Researcher: The surface this binder covers is a stretch of beta strands and adjoining loops on a MaoC family dehydratase from Burkholderiales.

The target sequence is: MTRRYLEDLATGEMWVSREVTIGEQDIIEFGRGFDPQPFHIDADAAKASPFGGLIASGWHLASLAMRLCVEARFYGETPVIGIGVDEMRWHLPVRPGDKVHVERELVEILEVPDKPRRGMVKARVDLKNQNGERVMHMYALSSVPKRKPADG

The starting design, a 90-residue minibinder, is: SRKYTPEERRERKRLVSEAARLVRKAGGDATFVGEQPSTPEEALAYLRKARDVIAEAEKASPEARRRALDVFRRLLVAFGLEEVAEALER

How do they meet?

Modeller: The binder's first helix and the loop after it lie across the strands, where the target's nonpolar Met14 and Val16 sit among polar residues such as His101, Glu103, Glu105 and Lys128. Every structure and outcome here is computed, with nothing measured in a lab.

Researcher: Would S17H, in that first helix, be a gain or a loss for binding?

Modeller: A large predicted loss. Binder Ser17 hydrogen-bonds to target Glu103 and Lys128, and with histidine the binder has no reliable placement. The ring is probably too bulky for a spot that suits a small hydroxyl.

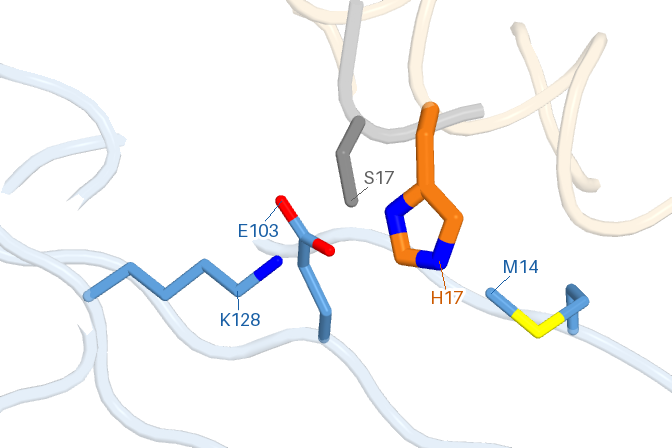
S17H is shown near target Met14, Glu103 and Lys128, with the old side chain gray, the new one orange and target residues blue. Dashes in these pictures mark polar contacts in a single prediction; the text counts only contacts that most of the models share.

Researcher: Is the R9W/V16M/R24L mutant predicted to bind more strongly?

Modeller: No, it is predicted to bind more weakly. In the starting helix, Arg9 forms a salt bridge with target Glu105 and hydrogen-bonds to target Thr11 and the Val107 backbone. Binder Val16 rests on target Met14, while binder Arg24 hydrogen-bonds to the target's His101 and Ser17 backbone. The mutant's position is uncertain, and no single replacement can be blamed.

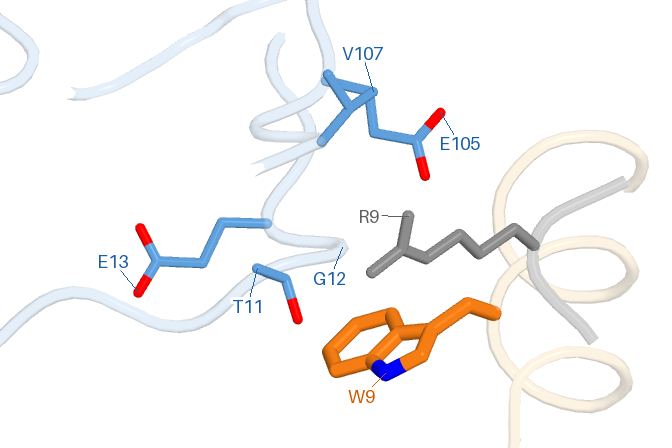
R9W is shown with target Thr11, Glu105 and Val107.

Researcher: If the design acquires S17R/T31N, which direction would binding move?

Modeller: Sharply downward, by prediction. Binder Ser17 gives up its hydroxyl, and loop residue Thr31, which lies against target Ser17 and Arg18, loses its methyl group. No convincing complex emerges. Crowding by arginine is plausible, though either replacement could contribute.

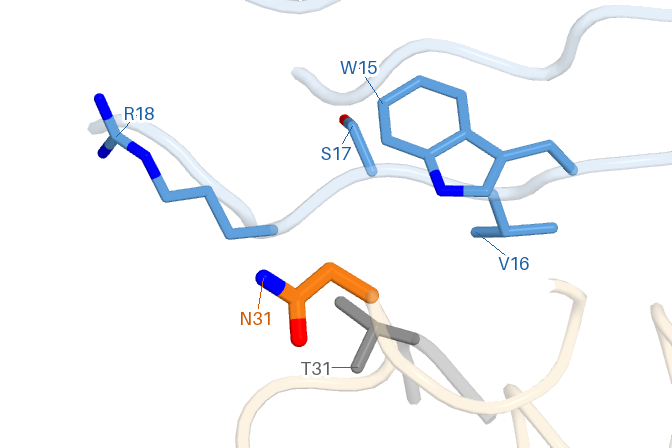
T31N is shown beside target Val16, Ser17 and Arg18.

Researcher: Would R2K be a gain or a loss?

Modeller: Neither, as modelled. Arginine and lysine both merely graze target Ala10 and Thr11 from the binder's opening loop, and the charge is unchanged. The starting sequence remains the working design.

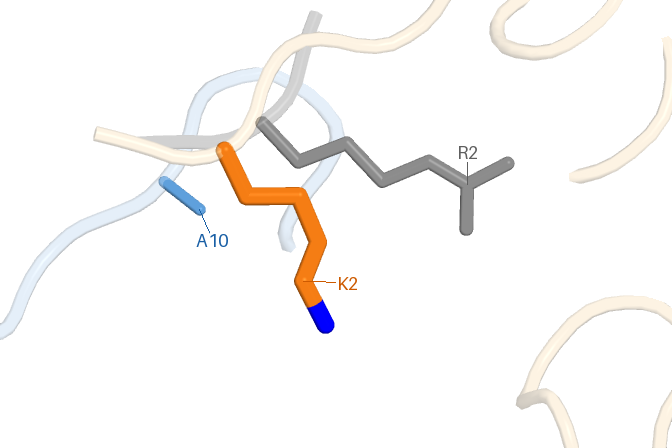
R2K is shown near target Ala10.

Researcher: Is K13Y expected to strengthen binding?

Modeller: Yes, predicted binding improves, and this becomes the working design. In the first helix, Lys13 touches target Met14 and pairs with Asp126, but sits near the target's positive Arg124. Tyrosine hydrogen-bonds to Asp126 and lies against both Met14 and Glu105, so its broader side chain may cover this patch better. Binder Arg24 also gains a salt bridge with target Glu19.

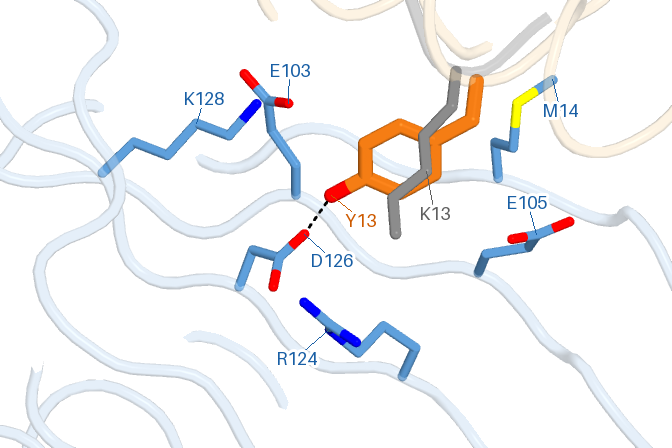
K13Y is shown among target Met14, Glu105, Arg124 and Asp126.

Researcher: Which way would R24W move binding?

Modeller: Far downward in the prediction. Binder Arg24 engages the target's Glu19, His101 and Ser17 backbone, whereas the tryptophan mutant finds no dependable fit. A rigid double ring may be hard to accommodate there.

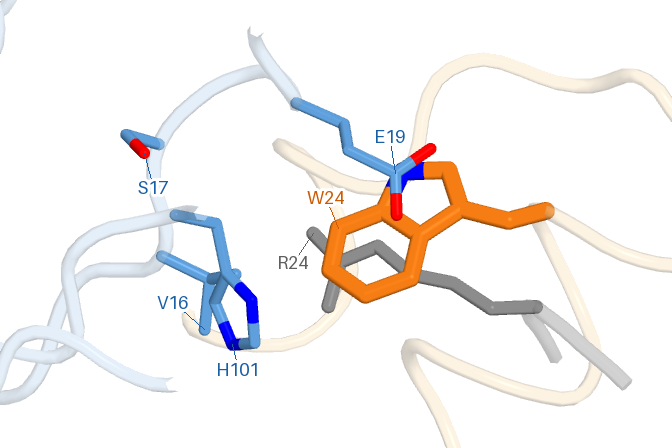
R24W is shown with target Ser17, Glu19 and His101.

Researcher: Is Y13S/S17N a gain or a loss?

Modeller: A heavy computed loss. The binder gives up the ring covering target Met14 and Glu105, along with the serine bonded to target Glu103 and Lys128. How it would then sit is unclear, and the two effects cannot be separated.

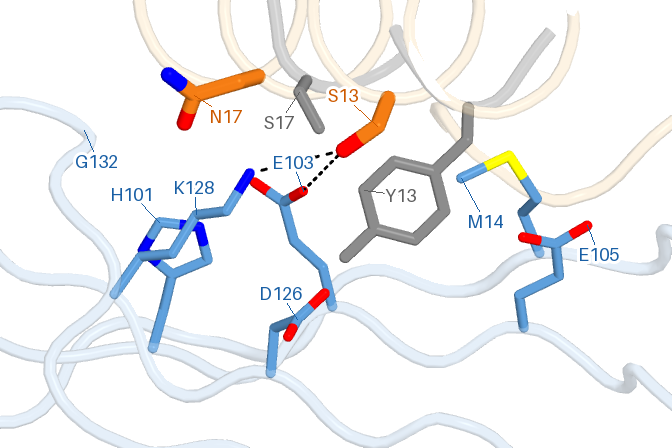
Y13S/S17N is shown with target Met14, Glu103, Glu105 and Lys128.

Researcher: Is the S17Y mutant predicted to bind more strongly?

Modeller: No, it is expected to bind far more weakly, and it has no trustworthy docking. Tyrosine keeps a hydroxyl but holds it much farther from the helix, probably too far to reproduce serine's bonds to target Glu103 and Lys128.

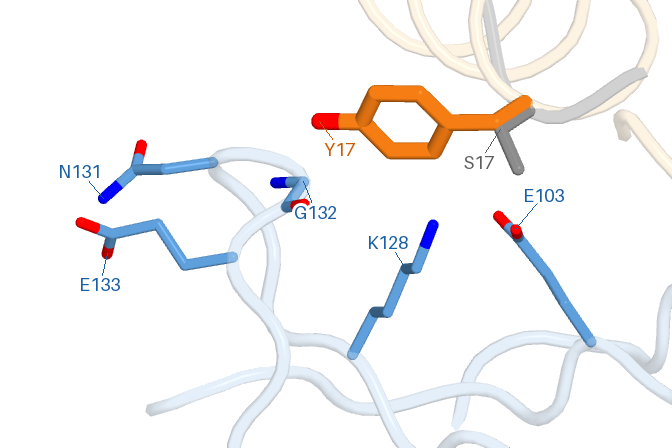
S17Y is laid onto the earlier design's pose near target Glu103, Lys128 and Gly132.

Researcher: Suppose the working design takes on R9W/R12Y/T31M. Where does binding go?

Modeller: Steeply down, as modelled. Binder Arg9 reaches target Glu105 and Val107, binder Arg12 hydrogen-bonds to the target's Gly12 backbone, and binder Thr31 meets target Ser17 and Arg18. With all three replaced, the complex is unresolved. Losing the arginines' polar contacts may matter, but methionine could also contribute.

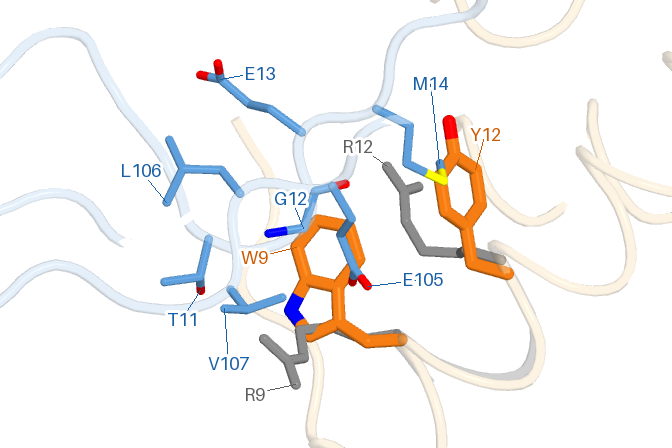
R9W/R12Y is laid onto the earlier design's pose beside target Gly12, Glu105 and Val107.

Researcher: Would R24S be a gain or a loss?

Modeller: A large predicted loss, with no settled binding position. Serine is probably too short to reach target Glu19 and His101 as arginine does.

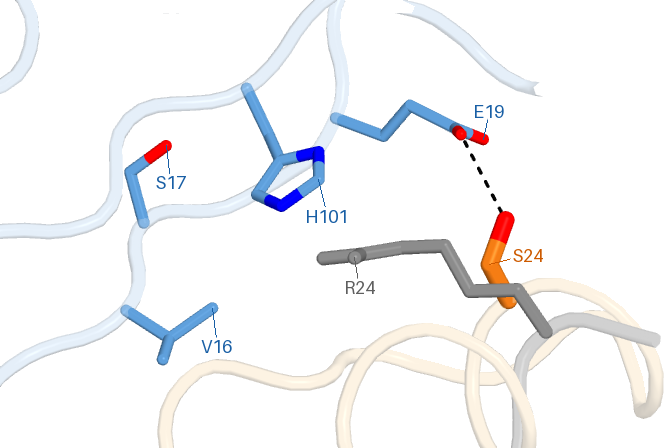
R24S is shown with target Ser17, Glu19 and His101.

Researcher: Is R24L alone predicted to bind more strongly?

Modeller: Yes, computed binding is stronger, and Leu24 joins Tyr13 in the working design. Arginine's hydrogen bonds and salt bridge go, and leucine nestles against target Glu19 and His101. Given tryptophan and serine, I infer that the site favors a medium-length hydrocarbon surface, which arginine's stem partly supplies. Elsewhere, binder Tyr13 gains contact with target Glu103, while binder Val33 leaves target Val16.

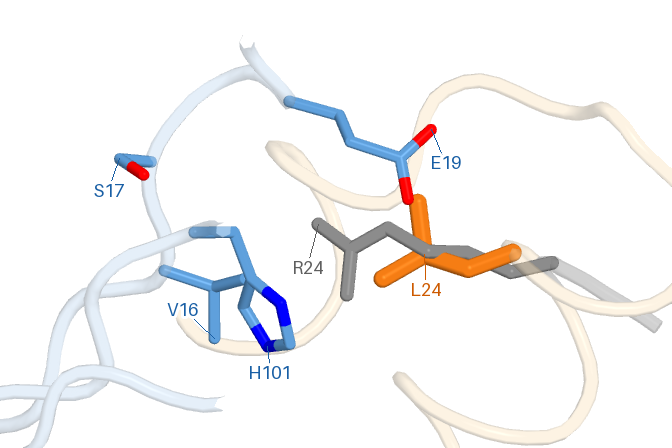
R24L is shown with target Val16, Glu19 and His101.

Researcher: On this background, which direction would S17H move binding?

Modeller: Far downward again, by prediction. Serine's bonds to target Glu103 and Lys128 give way to a complex that cannot be placed reliably. The replacements at binder positions 13 and 24 apparently make no room for the ring.

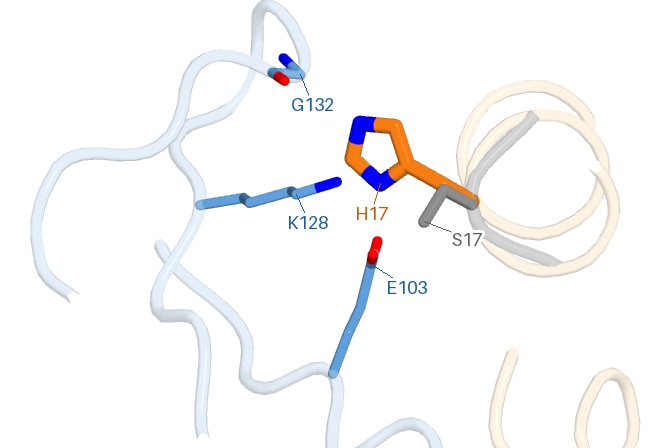
S17H is laid onto the earlier design's pose near target Glu103, Lys128 and Gly132.

Researcher: Would L24N/T31S/G34W be a gain or a loss?

Modeller: A large modelled loss, with no credible arrangement. Asparagine puts a polar group where leucine meets target Glu19 and His101, and serine trims the side chain touching target Ser17 and Arg18. Tryptophan adds great bulk where binder Gly34 only skims target Met14, Trp15 and Val16. Any of these could be responsible.

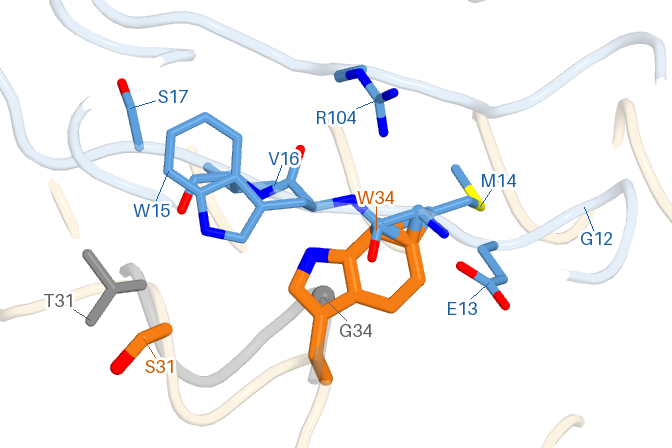
T31S/G34W is shown along target Met14, Trp15, Val16 and Ser17.

Researcher: Is the R10E/A20V mutant expected to bind more strongly?

Modeller: Yes, predicted binding rises, and both helix replacements are kept. Binder Arg10 has no lasting partner, whereas glutamate forms a salt bridge with target Arg124. Binder Ala20 touches target Val16, and the larger valine also reaches His101 and Glu103. Charge pairing and fuller packing may both help, though neither is isolated. Binder Tyr13 shifts from target Glu103 to Arg124, while binder Leu24 and Thr31 lose touch with target Glu19 and Ser17, respectively.

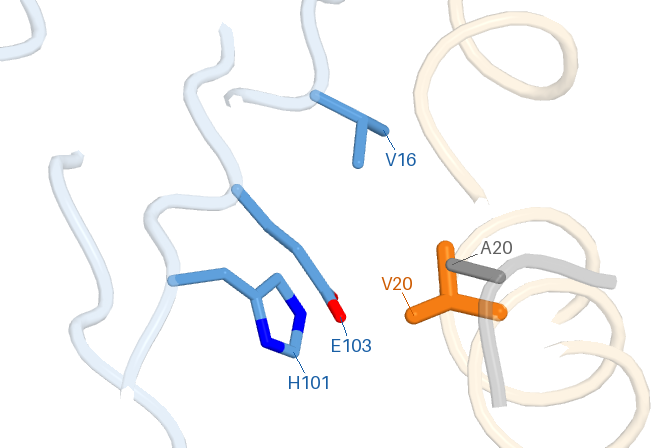
A20V is shown against target Val16, His101 and Glu103.

Researcher: If the working design acquires Y13R/A30V/G34V, where would binding move?

Modeller: Upward, the prediction says, and all three carry forward. Arg13 stays on target Met14, trading tyrosine's hydrogen bond to target Asp126 for a salt bridge with Glu105. In the binder's loop, Ala30 and Gly34 hardly reach the surface, but Val30 presses on target Val16 and His101, and Val34 covers target Met14, Trp15 and Val16. Binder Arg9 and Arg21 gain hydrogen bonds to the target backbone at Val107 and Asn131, respectively. Meanwhile, binder Arg9 loses its salt bridge with target Glu105, and binder Ser17 its bond to target Glu103. The credit belongs to the set.

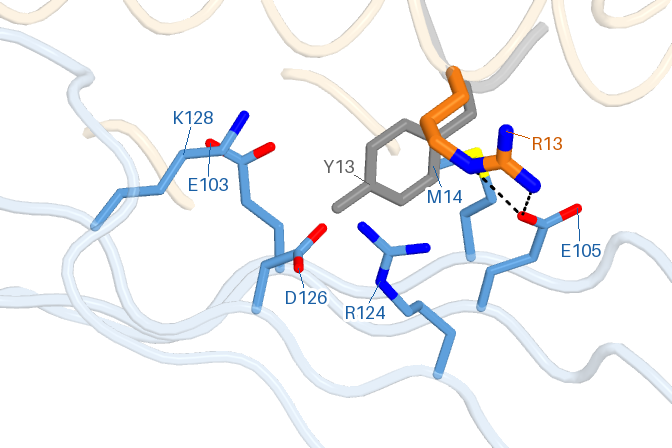
Y13R is shown among target Met14, Glu105, Arg124 and Asp126.

Researcher: Would V34F/F79E be a gain or a loss?

Modeller: A severe predicted loss, leaving the binder's placement in doubt. Both Val34 and Phe79, in the binder's third helix, lean on target Met14. Phenylalanine may overfill the loop site, and glutamate would bring charge to a nonpolar contact, but their shares are unknown.

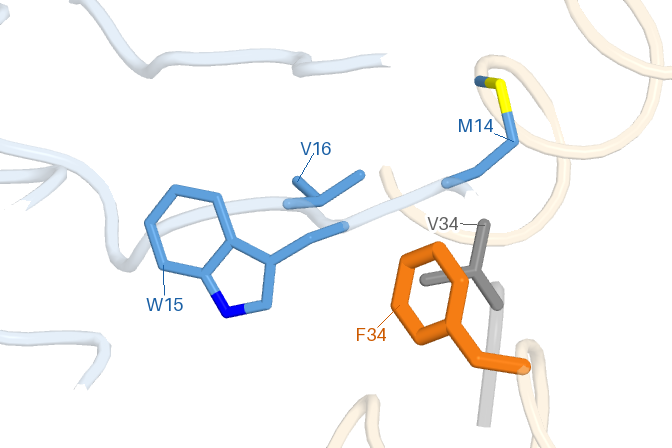
V34F is shown beside target Met14, Trp15 and Val16.

Researcher: Is R13Y predicted to bind more strongly?

Modeller: No, modelled binding weakens, so Arg13 stays. Tyrosine keeps contact with target Met14 and hydrogen-bonds to Asp126, but gives up the salt bridge with Glu105. Binder Arg9 takes over that bridge, and binder Phe79 leaves target Met14. This isolates arginine's advantage in the present background. Tyrosine's earlier edge over lysine therefore does not mean that position 13 rejects positive charge; reach and shape probably matter.

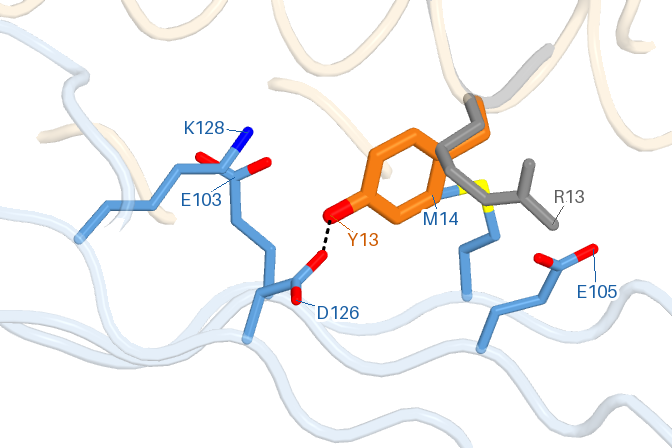
R13Y is shown with target Met14, Glu105 and Asp126.

Researcher: Which direction would L24R/A68E move binding?

Modeller: Far downward, as computed. Binder Leu24 now lies against target Glu19 and Gln130, and arginine restores hydrogen bonds to the target's His101 and Ser17 backbone. However, binder Arg13 leaves target Met14 and approaches the like-charged Arg124, while binder Arg21 and Thr31 lose target Asn131 and Arg18. New contacts from binder Arg9 and Arg12 to target Glu105 apparently do not compensate. Position 68, in the third helix, has no persistent target contact with either side chain, but an indirect effect remains possible.

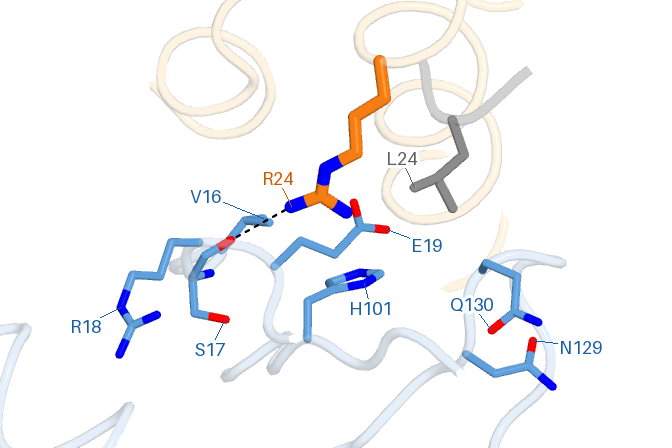
L24R is shown with target Ser17, Glu19, His101 and Gln130.

Researcher: Which design ranks best overall?

Modeller: The one carrying R10E/K13R/A20V/R24L/A30V/G34V relative to the start. It is predicted to bind far better, with a confidently modelled interface.

Its sequence is: SRKYTPEEREERRRLVSEAVRLVLKAGGDVTFVVEQPSTPEEALAYLRKARDVIAEAEKASPEARRRALDVFRRLLVAFGLEEVAEALER

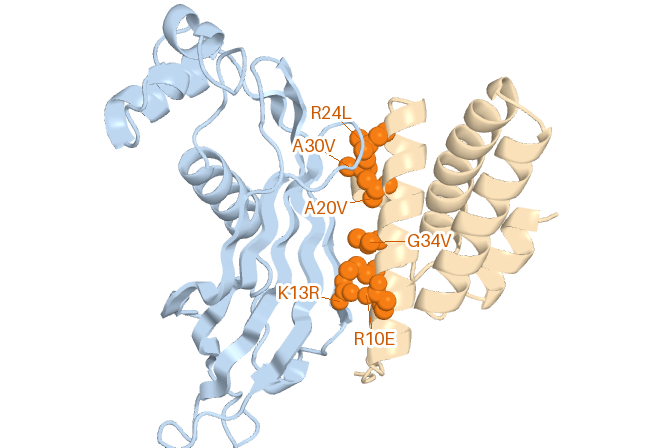
The final complex is shown with the target pale blue, the binder pale orange and side chains that differ from the start as orange spheres.

Researcher: What does this target want from a binder?

Modeller: The predictions favor nonpolar cover over the target's Met14, Trp15, Val16 and His101. The binder supplies it through valines at 16, 20, 30 and 34, plus Phe79, although the evidence for these comes from contacts and combined replacements. At binder position 24, leucine does best, lying against target Glu19 and Gln130.

Around that patch, they favor well-placed polar side chains: a small serine at binder position 17 for target Lys128, and arginine at 13 for target Glu105. Binder arginines at 9, 12 and 21 hydrogen-bond to the target backbone. Binder Glu10 belongs to a favorable pair, but its salt bridge is not among the final contacts.

They disfavor rings at binder position 17, and both tryptophan and serine at 24. Mutants with aromatics at 9 or 34, or glutamate at 79, also fare poorly, though always alongside other replacements. Overall, the predictions favor side chains sized to their sites, even at the cost of a hydrogen bond or salt bridge.